# Varying a nanobody against holo-[acyl-carrier-protein] synthase

The target was holo-[acyl-carrier-protein] synthase from Azoarcus sp.

Target sequence: MIHGIGTDIVHIARIRTSLERHGERFAERILAESEREAWRASRDPARFLAKRFAAKEAFGKALGTGVAVPATLHAVAVDHDALGKPLYRYGDGLQTYLDDRRLNAHLSLTDENDYVVAFAVIETR

Starting nanobody, numbered sequentially along the chain: QVQLVESGGGLVQPGGSLRLSCAASGFDFFDRIMAWFRQAPGKEREGVSWLLVFIDRATYVDSVKDRFTISRHNANNTVYLQMNMLKPEDTAIYYCAAFSGSVSSRLAEAADYWGQGTQVTVSS

This is the structural model for those sequences.
């Protein structure tokens, strides 16, 4: 059963401008701890952040809470499976929240030139 | 000490425009959601617009979408609400509010700080 869906679109130039203006403080506001090493190694830091931000916003919309406790920007991380498919990872508190409610989330993520689009589906298992 | 000071209210004809300002001091603007609420006589205070400052992402209630624009000044801690195509139903006291950027709720109860309000009256 579908619990909710969420979409978000992010203009990469907006992320790039914010990153230039605020430095790593901007990135740290978006990234989960587990994502920081990969971001520092990224060839396109602004696009990396845009993807993470869009995915986390979409998740919050799908959950129905927005980006808030328990689904804060730091409590949600984006990872990839062996085939490179994007997926969500969660901090302990958010993982417990989802398990208690039998919720499972799916992520689709794409980008084209100037924009990133994320789509999240949360279902009851 | 935190202060939010609204200005720019007044009397305007239907279809007219006003720009509200909120001068904020005493806290770090970057990590906040800044918001405008309004309260019409005999009604509950209701949200109008929210700005997630660190990324300049704005949201609006449907009734003001495409008519109102929330923004901020890059060089200072000032938030604006540009109100266009004003209608008599927009008549209210408008309040500036500050939320923690980490708090889930955009409802009035979750705001950390409030301004004193500025009156907007839309009438012939």

Every structure and binding outcome here was predicted by computation, and none was measured.

## 1. Arginine 57 to tyrosine, serine 104 to threonine

The first variant changed arginine 57 to tyrosine in the binder's CDR2 loop and serine 104 to threonine in CDR3, and it was predicted to bind worse than the starting design. Arg57 had formed salt bridges with the target's Asp8, on a strand, and Glu57, on a helix, while packing against target Phe53. Ser104 had only grazed a target loop.

The variant could not be placed reliably on the target. Tyrosine has no positive charge to offer the acidic residues, which made it the likelier cause, although this variant did not separate the substitutions.

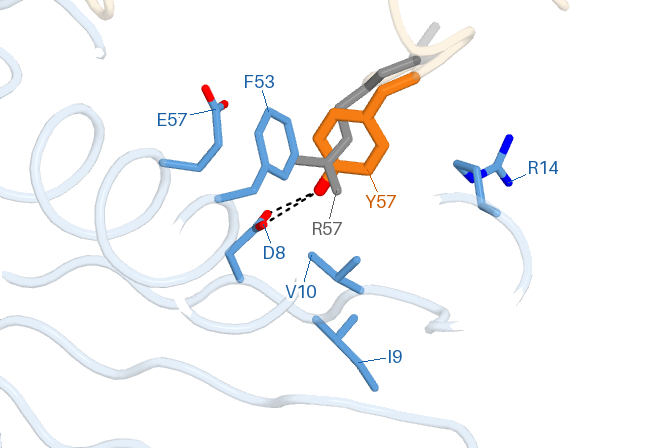
Arginine 57 to tyrosine near target Asp8, Phe53 and Glu57, with the old side chain in gray, the new one in orange and target residues in blue. Here and below, any dashes link polar atoms that lie close in one sampled model; the discussion ignores those that don't recur across predictions.

## 2. Phenylalanine 30 to tyrosine

Changing phenylalanine 30 to tyrosine in CDR1 left predicted binding essentially unchanged. The binder's Phe30 had rested against His22 and Arg25 on a target helix, and tyrosine did the same. The ring was preserved and the added hydroxyl brought no evident benefit, so the starting design remained the best so far.

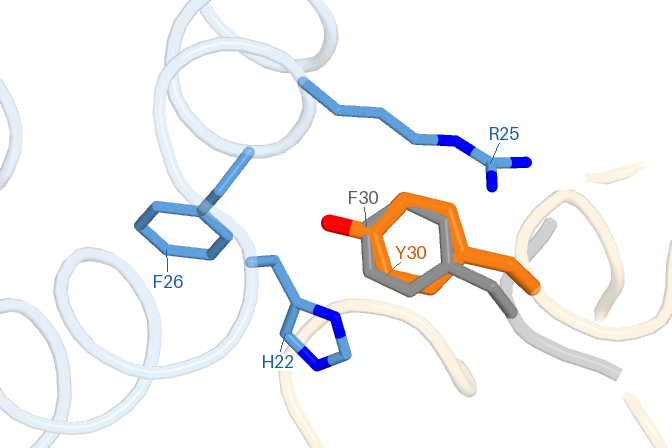
Phenylalanine 30 to tyrosine beside target His22, Arg25 and Phe26.

## 3. Phenylalanine 30 to isoleucine

With phenylalanine 30 changed to isoleucine, predicted affinity fell. The packing against target His22 and Arg25 gave way to an uncertain binding arrangement. Isoleucine is hydrophobic too, but it is shorter and branched. Since tyrosine had been tolerated, the position seemed to need a flat aromatic face, a shape well suited to lying against histidine and arginine.

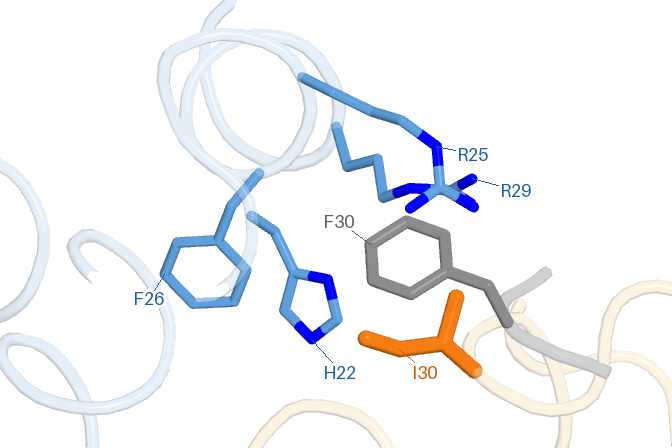
Phenylalanine 30 to isoleucine with target His22, Arg25, Phe26 and Arg29.

## 4. Aspartate 31 to glutamate

The CDR1 substitution of aspartate 31 to glutamate had no clear effect on predicted affinity. Asp31 had formed a salt bridge with target Arg25. The longer glutamate kept it and also reached target Arg29, pairing with its charge and packing against it. Elsewhere, the binder's Phe54 gained contact with target Phe53.

These additions did not translate into a better design, perhaps because a more flexible side chain costs more to hold in place. Aspartate was retained.

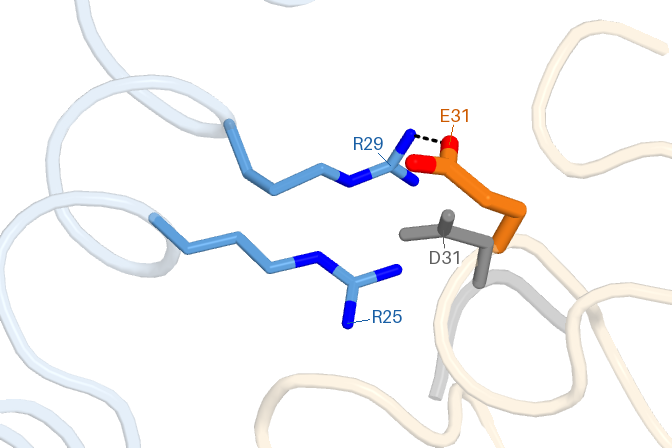
Aspartate 31 to glutamate beside target Arg25 and Arg29.

## 5. Phenylalanine 54 to leucine, glycine 101 to arginine

Combining phenylalanine 54 to leucine in CDR2 with glycine 101 to arginine in CDR3 reduced predicted binding. The binder's Phe54 had nestled among target Phe26, Arg29, Ile30 and Leu73, while the backbone of Gly101 had hydrogen-bonded to Arg29.

No dependable model of the complex emerged. Leucine may have underfilled the largely hydrophobic patch, or the new arginine may have been repelled by Arg29. Either could account for the loss.

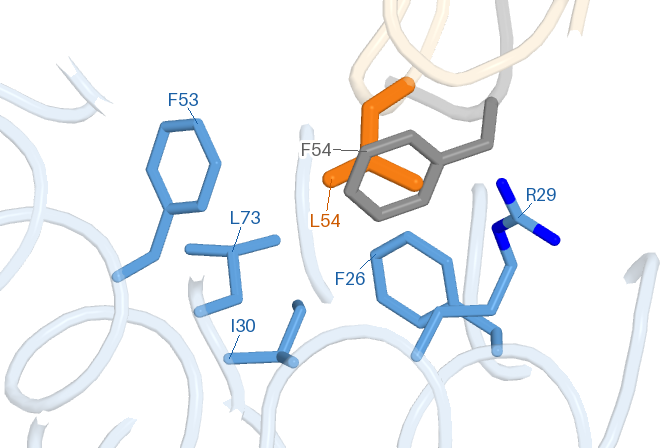
Phenylalanine 54 to leucine among target Phe26, Arg29, Ile30, Phe53 and Leu73.

## 6. Arginine 57 to phenylalanine

On its own, arginine 57 to phenylalanine had a negative predicted effect, and the binder's placement became uncertain. A ring could in principle have packed against target Phe53, as the arginine had, but it could not replace the salt bridges to target Asp8 and Glu57. This single substitution suggested that nonpolar bulk was not enough here and that the positive charge mattered.

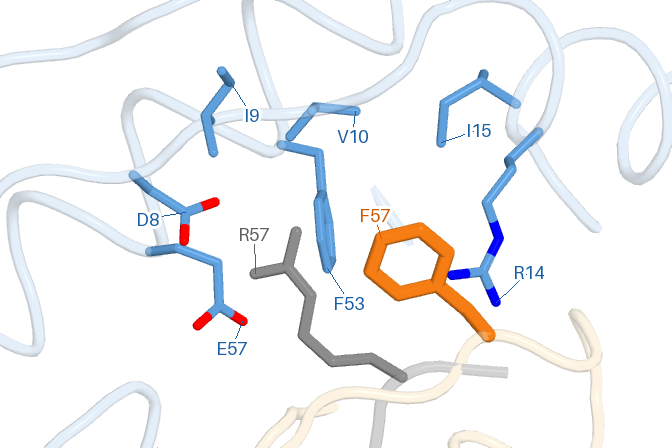
Arginine 57 to phenylalanine near target Asp8, Ile9, Phe53 and Glu57.

## 7. Aspartate 31 to glutamate, arginine 57 to tyrosine

A variant pairing aspartate 31 to glutamate with arginine 57 to tyrosine was predicted to bind worse. Without a trustworthy structure, neither position 31's link to target Arg25 nor position 57's packing on target Phe53 could be confirmed. Glutamate had been harmless alone, so the result pointed to the tyrosine, which again removed the charge facing target Asp8 and Glu57.

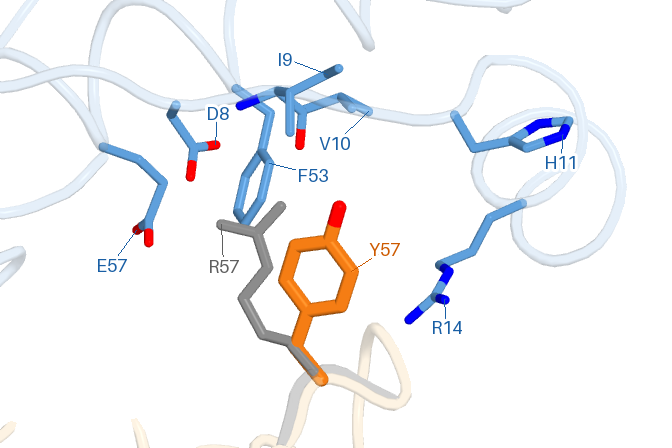
Arginine 57 to tyrosine, with the variant laid onto the earlier design's pose, near target Asp8, Arg14, Phe53 and Glu57.

## 8. Phenylalanine 30 to asparagine, aspartate 31 to leucine

Predicted affinity decreased when phenylalanine 30 to asparagine was combined with aspartate 31 to leucine. The original residues had both engaged target Arg25, one by packing and the other by charge, and the ring had also met His22. The variant offered neither ring nor acid at these positions and found no convincing fit. Both losses were plausible contributors.

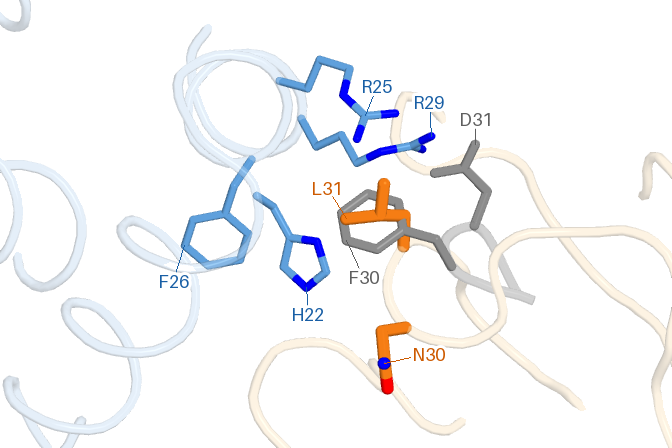
Phenylalanine 30 to asparagine and aspartate 31 to leucine, with target His22, Arg25, Phe26 and Arg29.

## 9. Isoleucine 55 to leucine, arginine 57 to valine

This variant carried isoleucine 55 to leucine and arginine 57 to valine, both in CDR2, and its predicted binding was reduced. Ile55 had sat against the target's hydrophobic helical residues Ile15, Phe26 and Phe53. Leucine keeps that character with different branching, whereas valine has neither the reach nor the charge of arginine.

The modelled complex was unreliable, as with the earlier replacements of Arg57, so little could be concluded about leucine itself. The starting design was still the best so far.

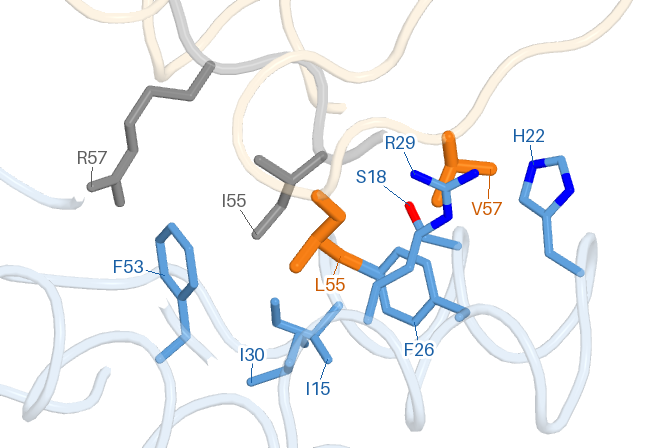
Isoleucine 55 to leucine and arginine 57 to valine, with target residues including Ile15, Phe26 and Phe53.

## 10. Serine 102 to aspartate

Changing serine 102 to aspartate in CDR3 made predicted affinity rise sharply. Serine had only brushed target Arg29 and the loop residues Ala68, Val69 and Thr72. Aspartate formed a salt bridge with Arg29, and the binder's Phe30 now packed against that arginine too.

The likely explanation was that an underused position had acquired a complementary charge without displacing an important side chain. This variant became the best design so far, and Asp102 was carried forward.

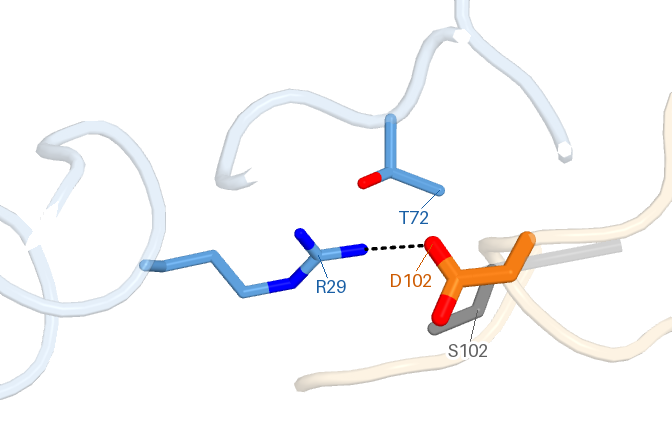
Serine 102 to aspartate beside target Arg29 and Thr72.

## 11. Valine 103 to threonine

Predicted binding was about the same after valine 103 to threonine in CDR3. Valine had made only glancing contact with target Ala68, and so did threonine. The two are similar in shape, and exchanging a methyl for a hydroxyl apparently mattered little at such a loose contact. Valine stayed.

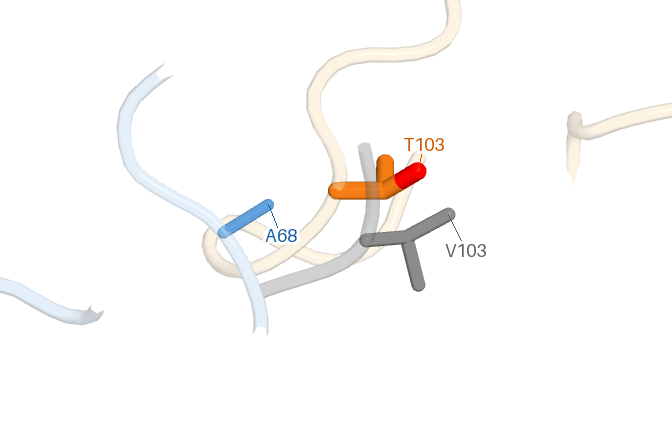
Valine 103 to threonine next to target Ala68.

## 12. Phenylalanine 30 to tyrosine, aspartate 31 to glutamine

Together, phenylalanine 30 to tyrosine and aspartate 31 to glutamine were predicted to bind far worse. In the best design so far, Phe30 packed against target His22, Arg25 and Arg29, and Asp31 formed a salt bridge with Arg29. The variant had no well-defined position on the target.

Glutamine can hydrogen-bond but is uncharged, making the lost acid the natural suspect. However, tyrosine had been tolerated only before Asp102 arrived, so it could not be cleared.

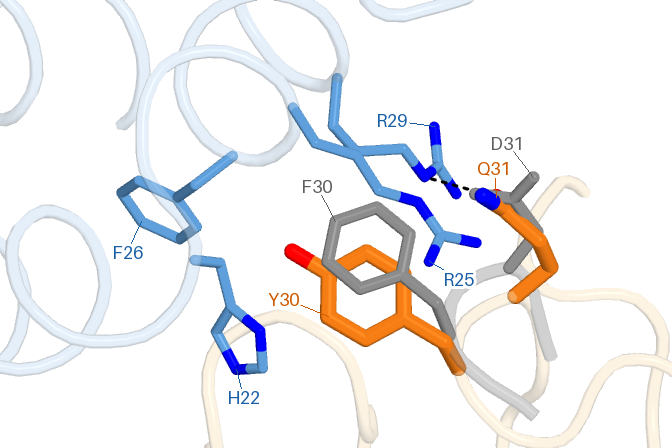
Phenylalanine 30 to tyrosine and aspartate 31 to glutamine, with target His22, Arg25, Phe26 and Arg29.

## 13. Glycine 101 to aspartate

The predicted effect of glycine 101 to aspartate was negative. In the best design so far, Gly101 made little contact with target Arg29. The new aspartate formed a salt bridge with that arginine, but the binder's neighboring Asp102 lost its own.

The acids appeared to compete for one partner. Glycine also permits backbone shapes that other residues resist, a possible reason why both variants that replaced it fared worse. Gly101 was kept.

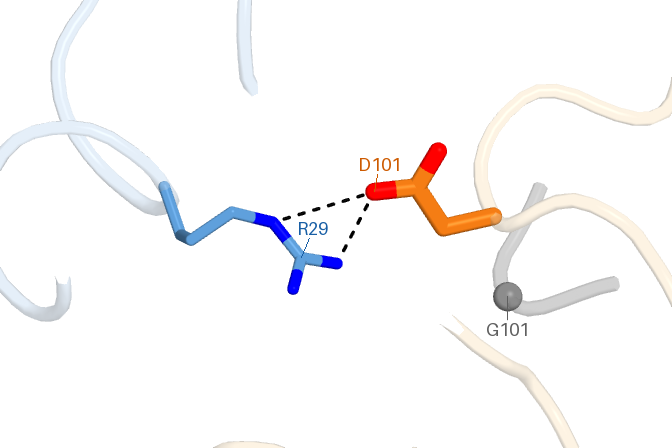
Glycine 101 to aspartate beside target Arg29.

## 14. Aspartate 56 to threonine, arginine 57 to proline

Predicted affinity fell steeply with aspartate 56 to threonine and arginine 57 to proline. The binder's Asp56 had paired with target Arg21. Its Arg57 had bridged to target Asp8 and Glu57, hydrogen-bonded to the backbone of Ile9 and packed on Phe53.

The substitutions removed both charges, and proline may also have distorted CDR2 by constraining its backbone. No credible complex was obtained, and the separate costs remained unknown.

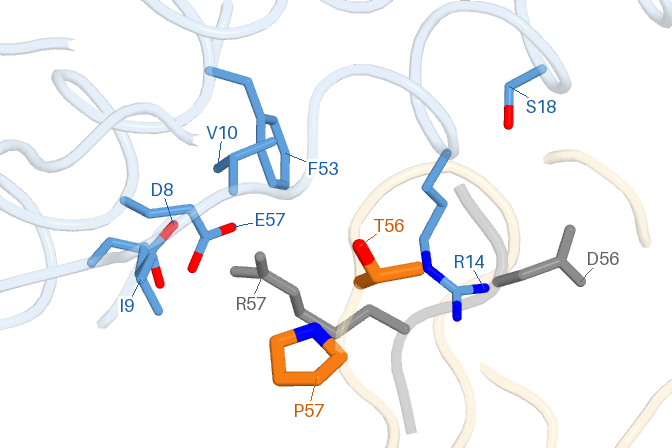
Aspartate 56 to threonine and arginine 57 to proline, with the variant laid onto the earlier design's pose, near target Asp8, Ile9, Arg14, Phe53 and Glu57.

## 15. Leucine 52 to methionine, arginine 106 to tyrosine

With leucine 52 to methionine in CDR2 and arginine 106 to tyrosine in CDR3, predicted binding was greatly improved. Neither original residue had held a consistent contact with the target. Methionine, unbranched and flexible, reached target Phe53. Tyrosine packed against the target's loop residue Val67 and hydrogen-bonded to its backbone.

Nearby, the binder's Val103 settled against target Ala68 and made a backbone-to-backbone hydrogen bond with Val69, while Gly101 regained its backbone bond to Arg29. In exchange, binder Phe30 lost its packing on target Arg29, Asp56 its salt bridge to Arg21, and Arg57 its salt bridge to target Glu57.

A closer fit along the target loop plausibly outweighed those losses, though neither substitution could be credited alone. Both were kept.

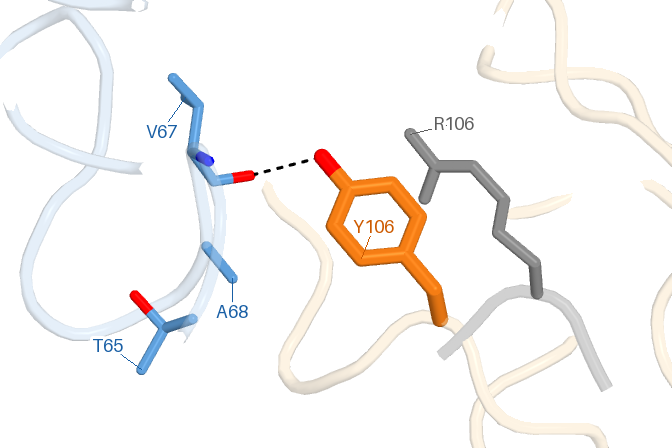
Arginine 106 to tyrosine beside target Thr65, Val67 and Ala68.

## The final design and what the target wants

The best design overall carried leucine 52 to methionine, serine 102 to aspartate and arginine 106 to tyrosine. It had a confidently modelled interface and was predicted to bind far better than the starting nanobody.

Final sequence: QVQLVESGGGLVQPGGSLRLSCAASGFDFFDRIMAWFRQAPGKEREGVSWLMVFIDRATYVDSVKDRFTISRHNANNTVYLQMNMLKPEDTAIYYCAAFSGDVSSYLAEAADYWGQGTQVTVSS

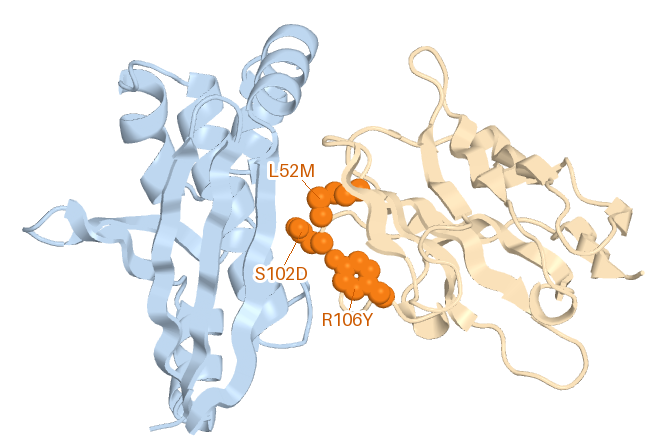
The whole final complex, with the target in pale blue, the binder in pale orange and side chains that differ from the start as orange spheres.

The predictions favored acidic residues facing the target's Arg25 and Arg29, supplied by binder positions 28, 31 and 102, along with an aromatic ring at 30 against His22 and Arg25. They also favored arginine at 57, facing target Asp8. Every variant that replaced it fared worse.

The hydrophobic center of the modelled interface rested on binder Phe54 and Ile55, joined by Met52, against target Ile15, Phe26, Ile30, Phe53 and Leu73. Val103 and Tyr106 engaged the target loop from Val67 to Val69 through packing and hydrogen bonds to its backbone. Support for these positions came from contacts and combined substitutions, so their individual worth was less certain.

The predictions argued against removing the ring at 30, neutralizing 31 or 57, and putting a charged side chain in place of Gly101. Extra contacts did not always help, and the large predicted gains came from positions that had previously done little at the interface.